# Interface mutations in a nanobody against a Parvarchaeum response regulator receiver protein

An arginine on a strand of the target, a response regulator receiver protein from Parvarchaeum, was the most distinctive residue of the site. The starting nanobody, a 125-residue VHH, met it with both aromatic packing and backbone hydrogen bonds.

Target sequence: MRNTDITAEPGKEFVFRLKDGKEVGRAGTLNGFESLIRTLPSDSLEFHNNGKHFSAWLRYLKQDKIANAFDRIDSKGELLRKDLLNAIKLNKL

Starting nanobody: QVQLQESGGGTVQPGGSLKLSCSAAPERISSFAAMGWFRQAPGQEREFVAGIFGFPGYTYYADSVKGRFTISRDNAMNAVYLQMNSVKAEDTAVYYCAARRSNRGSLRESEFDYWGQGTQVTVSS

Backbone model:
């Protein structure tokens, strides 16, 4: 299935932000997105998860299974990071 | 020259609702990567209220308005809206629409290049 990393069109990258809007990372690919979830501040992950920003972008990439799993996650802090990463791992095909 | 124009301001009772609109000319709002609302009460610094950024259009809210205000963008109507519900006396301010072309940066006032003249919202008991 995955011969190449799933890639967003130019200008449609996911921009990780803090709740004040400050950019803290940017991903143009699904693998890059996963890597940043592993490393960026949990405050950024909470901000985007609370706003359903991750699932919206994942649906743009046609990753509906991952997006649906993300919509069910309401955890916080480091548990949120683990839940998001597990959802990606379990729903890659 | 891009001009932003706010409308919909006025007087509202506490607990009531009001909807603000912002449009752009001669360019359309779709030409901006980010748009938002700021407000300034007498004697206060201008503060961020809500913003809509990037693709597919992420929304951001100040803690003081979260759950009560909703920002939206309608490119077909050439408008960005701020729906204000459950308004409080503390919401009394001049509300400004702001825009920028870059999807970089933060929600700080200095990151926005284009500004409207403002519309007064007064919450009176």

Residues are numbered sequentially along each chain, not by an antibody scheme. All structures and changes in binding were computed predictions, and none was measured experimentally.

The arginine, target R17, lay against binder F53 and Y60 of CDR2 and formed backbone hydrogen bonds with N103 and G105 of CDR3. The target's helices added an aromatic surface that included F47, H53, W57 and its own Y60. Each candidate carried mutations in the binder and was compared with the current lead, initially the starting design.

## Y60Q+G105Y

Y60Q+G105Y scored below the starting design and was dropped. Binder Y60 had rested on target R17 and F47, and G105 had hydrogen-bonded to R17. The candidate had no reliable pose, but either losing the ring or crowding the glycine position could have been responsible.

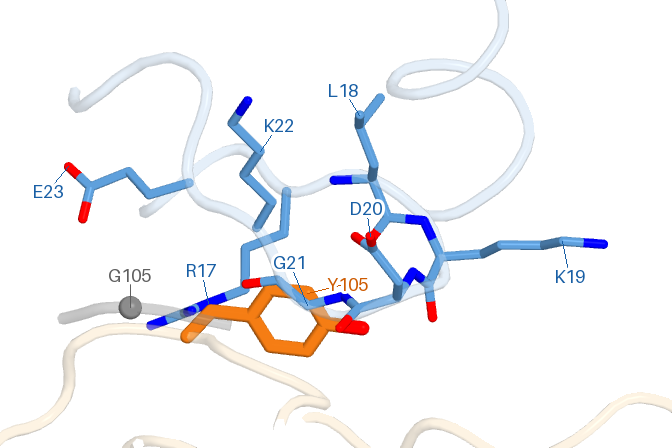
G105Y overlaid on the earlier pose near target R17 and G21, with the old residue gray, the new orange and the target blue. In every panel, a dashed line is a polar contact in that particular model; a bond that most other predictions lack is treated as absent in the text.

## G105Q+S106Q

Predicted binding was reduced by G105Q+S106Q. Two long polar side chains replaced small residues beside target R17 and K22. Their placement was uncertain, though they may have hindered the close approach of the CDR3 backbone.

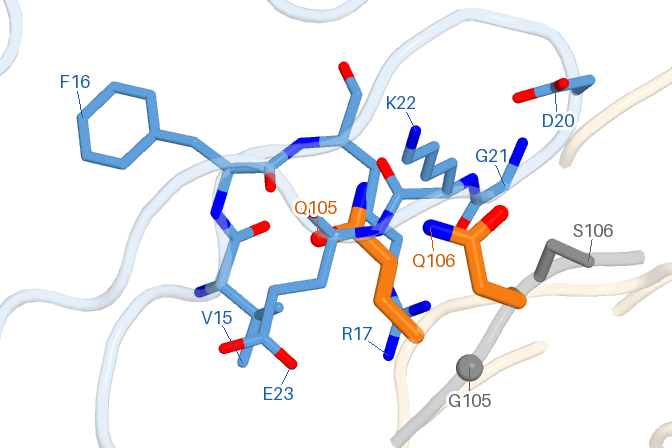
G105Q+S106Q on the earlier pose, near target R17 and K22.

## F55Q+T59V

F55Q+T59V gave a predicted loss. Binder F55 had lain against target K12 and Y60, whereas T59 only grazed H53. The new contacts were unresolved, but an amide would plausibly cover that surface less well than a phenyl ring.

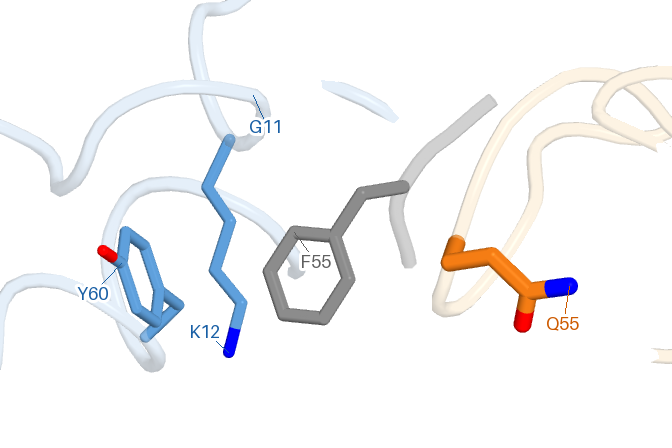
F55Q on the earlier pose, beside target K12 and Y60.

## G105L+L107H

Predicted affinity was lower with G105L+L107H. The pair added bulk where the binder backbone bonded to target R17 and put a polar ring in place of the leucine against target G21. No dependable structure showed which mattered.

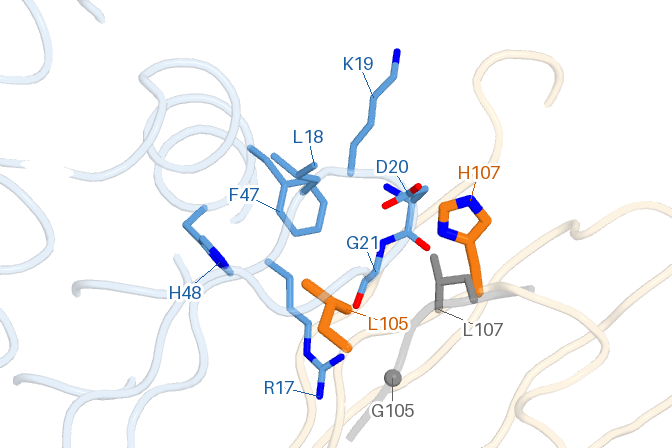
G105L+L107H on the earlier pose, near target R17, G21 and F47.

## Y60V+S106M

Y60V+S106M left predicted binding essentially unchanged, and the starting design remained the current lead. Valine removed the ring contacting target R17 and F47, while methionine lengthened the side chain beside target K22. The pose was uncertain: a nonpolar residue may have sufficed at binder position 60, or the mutations may have offset each other.

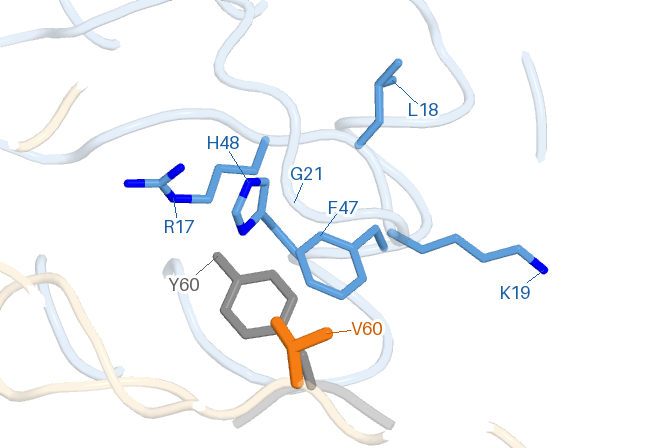
Y60V with target R17, K19 and F47.

## F55Y+R104G

F55Y+R104G was predicted to diminish binding. It added a hydroxyl to the ring against target K12 and Y60 and removed a positive charge near target R26. Any relief of repulsion was perhaps outweighed by the hydroxyl or a more flexible CDR3, although the candidate could not be placed reliably.

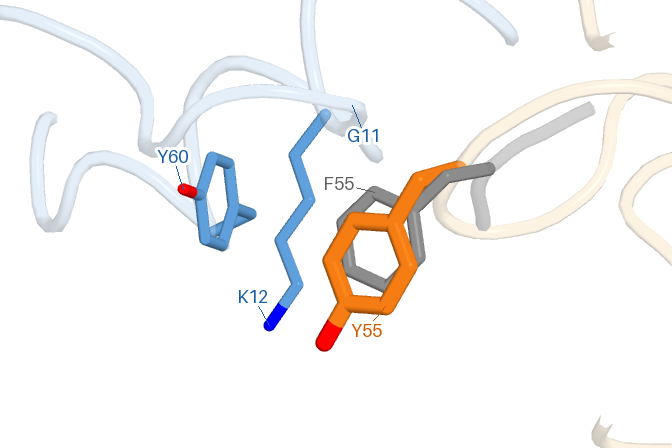
F55Y beside target G11, K12 and Y60.

## T59I+Y60F

T59I+Y60F improved predicted binding and became the current lead. Binder F60 kept the packing with target R17 and F47 and extended it to K19 and G21, while I59 only brushed F47 and H53.

Elsewhere, binder F55 reached target W57, P56 met F14, and Y58 hydrogen-bonded to the V15 backbone, though binder D63 lost its salt bridge to K19. Removing the hydroxyl may have let the ring settle against nonpolar parts of the target loop, but neither mutation was tested alone.

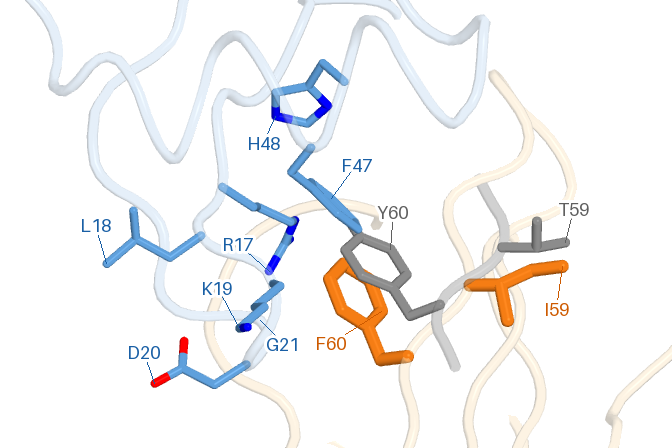
T59I+Y60F with target R17, K19, G21 and F47.

## Y58P+G105K

Y58P+G105K scored far below the current lead. Binder Y58 had contacted target F14, V15, H48 and H53, and G105 had backbone hydrogen bonds to R17 and E23. No trustworthy pose emerged; proline may have distorted CDR2, and lysine would have brought bulk and like charge toward target R17.

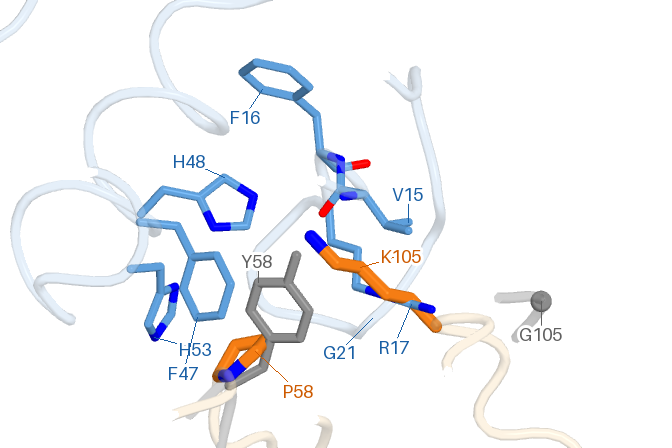
Y58P+G105K on the earlier pose, near target V15, R17 and H53.

## F55M+R104Y

F55M+R104Y produced a large predicted loss. In the current lead, binder F55 lay against target K12, W57 and Y60, and R104 formed a salt bridge with target E13 despite lying against R26. Losing either the ring or the charge pair could account for this, though the new geometry was undetermined.

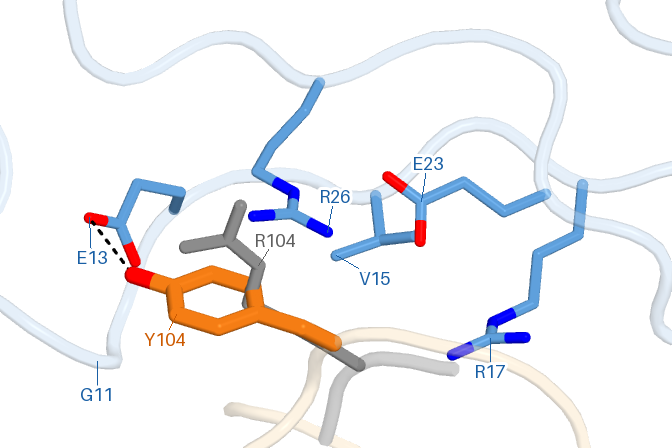
R104Y with target E13, R17 and R26.

## F53A+S106F

With F53A+S106F, predicted affinity was much lower. Alanine removed a ring that had covered target R17, and phenylalanine replaced a serine that only skimmed R17 and G21. The structure was uncertain, but a gap at one position and crowding at the other were both plausible.

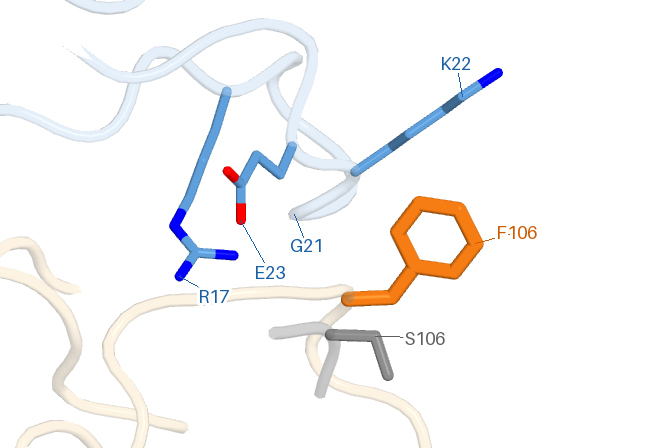
S106F beside target R17, G21 and K22.

## F55E+G105E

F55E+G105E sharply reduced predicted binding. Glutamates might seem suited to the nearby target K12 and R17, but no reliable pose supported such pairing. These positions probably depended more on ring packing and close backbone approach than on complementary charge.

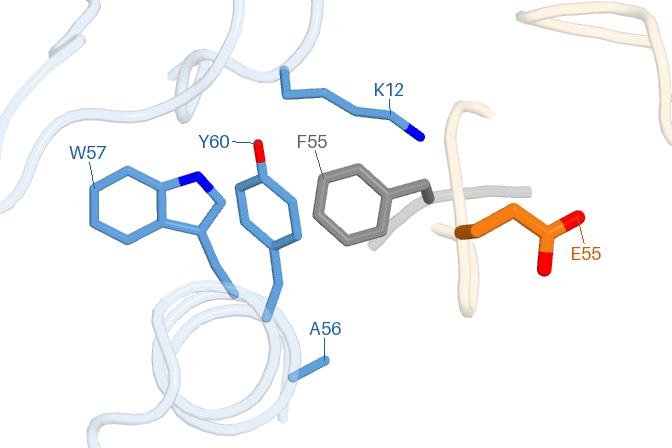
F55E on the earlier pose, near target K12, W57 and Y60.

## F55E+F60N

F55E+F60N scored far below the current lead. Polar groups replaced the binder rings resting on target W57 and Y60 and on target R17 and F47. Lost hydrophobic packing was a likely cause, although the new contacts could not be assigned.

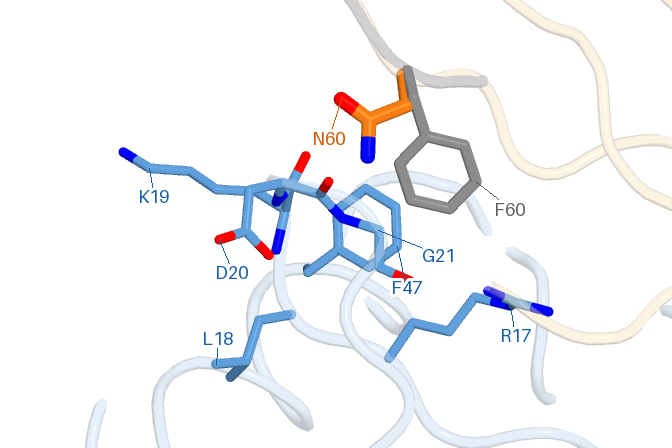
F60N on the earlier pose, near target R17, K19 and F47.

## F55Y+N103S

F55Y+N103S was predicted to diminish binding greatly. These conservative mutations added a hydroxyl near target K12, W57 and Y60 and shortened a residue whose backbone bonded to R17. The pose was unresolved. Both candidates containing F55Y had lost ground, suggesting that the hydroxyl was poorly tolerated.

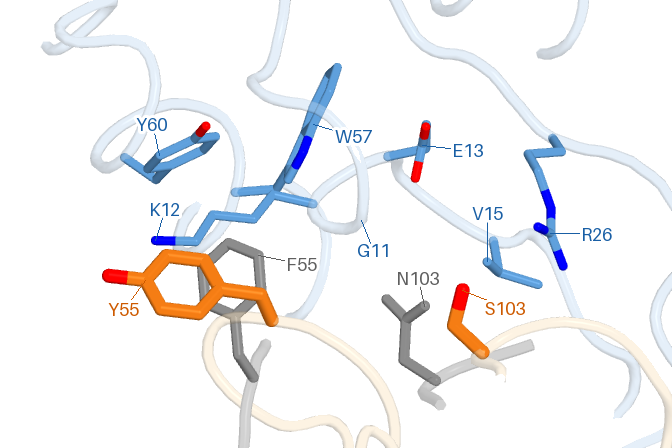
F55Y+N103S with target K12, R26, W57 and Y60.

## G54F+N103T

G54F+N103T gave a large predicted gain and was carried forward. Binder T103 kept the backbone hydrogen bond to target R17 and added backbone and side-chain hydrogen bonds to R26. Binder R100 also no longer sat near the like charge of R17.

Threonine's hydroxyl and branched side chain may have helped hold CDR3 against the target strands. Binder F54, like the glycine before it, made no persistent target contact, but it could have contributed by shaping CDR2.

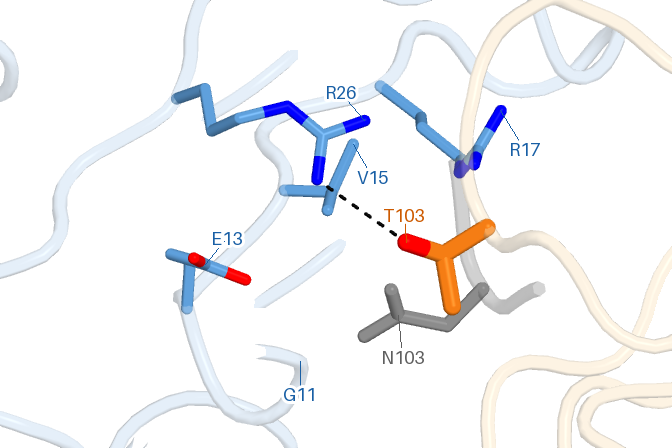
N103T with target E13, R17 and R26.

## Y58L+F60L

Y58L+F60L lowered predicted affinity. Binder L58 contacted target F47 and H53 but gave up F14, H48 and V15, including the hydrogen bond. L60 kept target K19, G21 and F47 but lost R17 and D20. Binder P56 gained target A56 and W57, while L107 left G21. The smaller leucines apparently covered the site less well together.

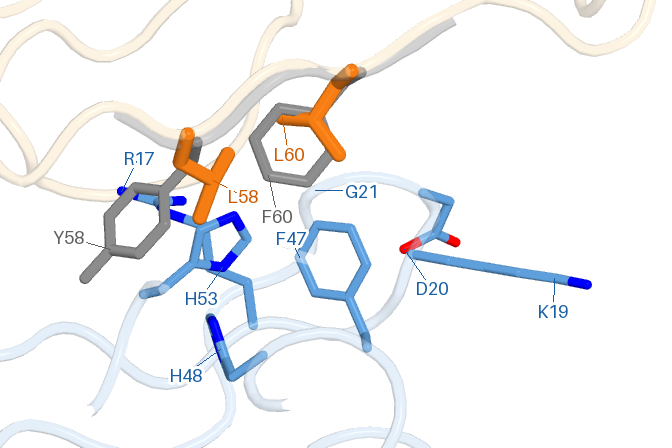
Y58L+F60L with target R17, F47 and H53.

## F60Y+S106G

Predicted binding was greatly reduced by F60Y+S106G. The restored tyrosine lost packing with target R17 and D20, and binder G105 lost its bond to E23, although Y58 now reached R17. G106 retained serine's glancing contacts. The result fitted a preference for phenylalanine at binder position 60, but glycine may also have loosened CDR3.

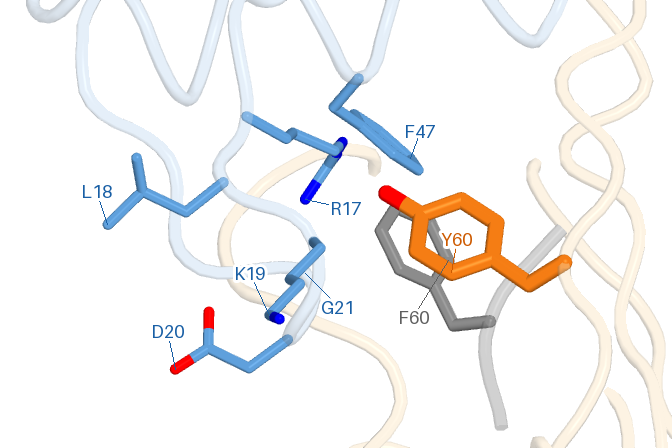
F60Y with target R17, D20 and F47.

## Y58I+E109P

Y58I+E109P scored above the current lead and replaced it. Binder I58 lay against target F47 and H53, giving up F14, H48 and the V15 packing and hydrogen bond, while binder P56 gained A56 and W57. Neither residue at position 109 touched the target consistently.

Leucine at 58 had made similar contacts in a losing candidate, so these contacts alone did not explain the gain. Retaining F60, or stiffening CDR3 with proline, may have made the difference.

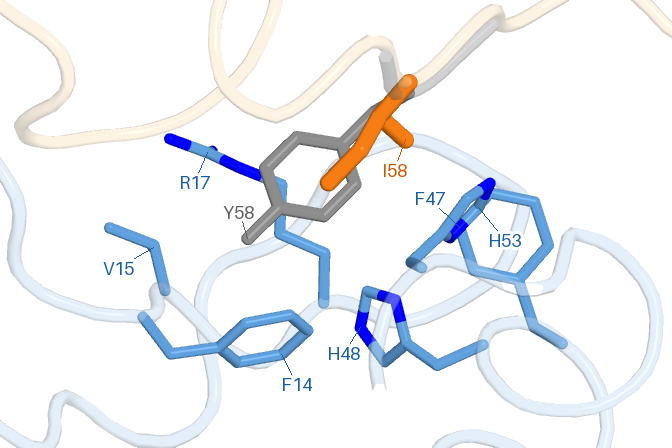
Y58I with target F14, V15, F47 and H53.

## F60L+S106W

F60L+S106W led to a large predicted loss. Binder W106 spread over target R17, D20, G21 and F47, but L60 retained only F47. Packing of binder F53 on R17 and I58 on F47 disappeared, as did a T103 hydrogen bond to R26. Tryptophan may have competed for the surface F60 had filled and displaced its neighbours.

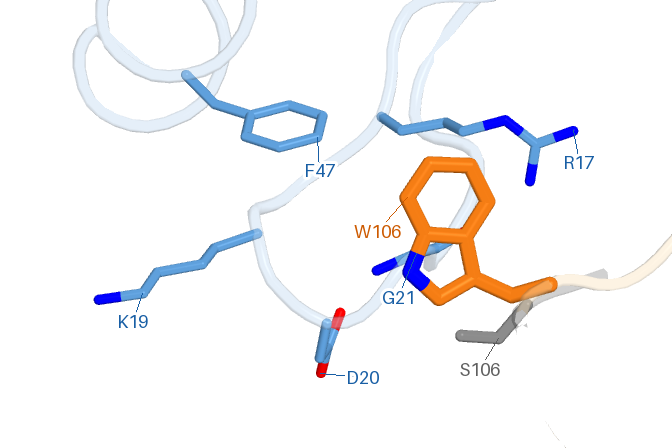
S106W near target R17, D20 and F47, with the old binder overlaid on the new pose.

## F60Q+R104W

Predicted affinity was far lower for F60Q+R104W. Glutamine removed the ring against target R17, K19, G21 and F47, and tryptophan exchanged the charge near target R26 for bulk. Without a reliable pose, lost packing at binder position 60 remained only a plausible explanation.

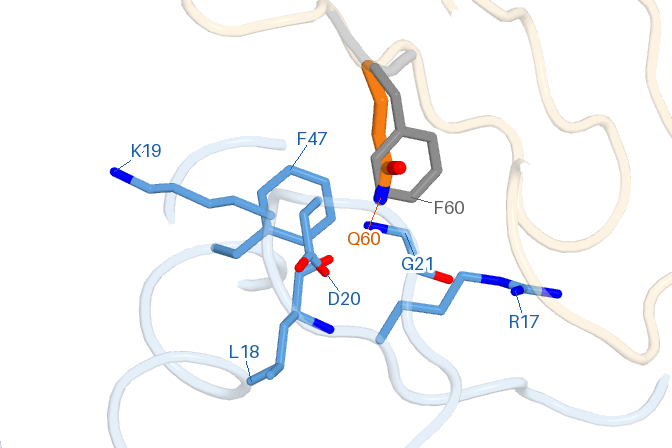
F60Q on the earlier pose, near target R17, K19 and F47.

## G54F+Y58I+T59I+Y60F+N103T+E109P

The best design combined T59I+Y60F, G54F+N103T and Y58I+E109P. It scored far above the start, and its interface was predicted with confidence.

Final nanobody: QVQLQESGGGTVQPGGSLKLSCSAAPERISSFAAMGWFRQAPGQEREFVAGIFFFPGIIFYADSVKGRFTISRDNAMNAVYLQMNSVKAEDTAVYYCAARRSTRGSLRPSEFDYWGQGTQVTVSS

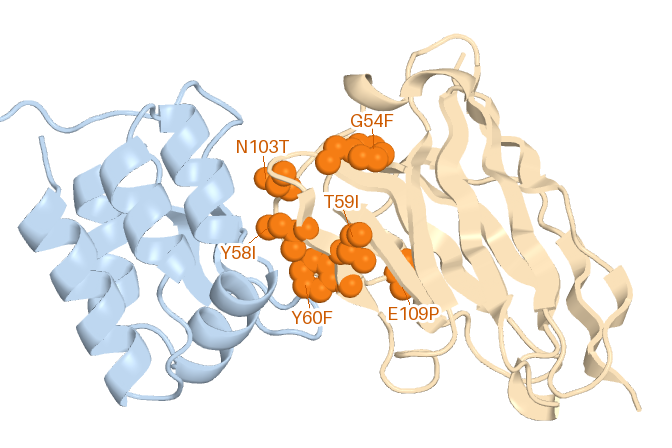
The final complex, with the target pale blue, the binder pale orange and the mutated side chains as orange spheres.

Because mutations came in pairs, preferences at single positions were inferred. In CDR2, the predictions favored a nonpolar face: binder F53 on target R17, F55 on K12, W57 and Y60, P56 on A56 and W57, and F60 on R17, K19, G21 and F47. Position 58 needed no ring, as isoleucine served against target F47 and H53. In CDR3, they favored compact hydrogen-bonding residues, with T103 engaging target R17 and R26 and G105 engaging R17 and E23, alongside L107 on G21.

The predictions argued against polar replacements at binder positions 55 and 60, even tyrosine, and against larger residues at 105 or aromatic ones at 106. They also favored keeping R104 despite its like-charged neighbour, since every candidate that replaced it scored lower.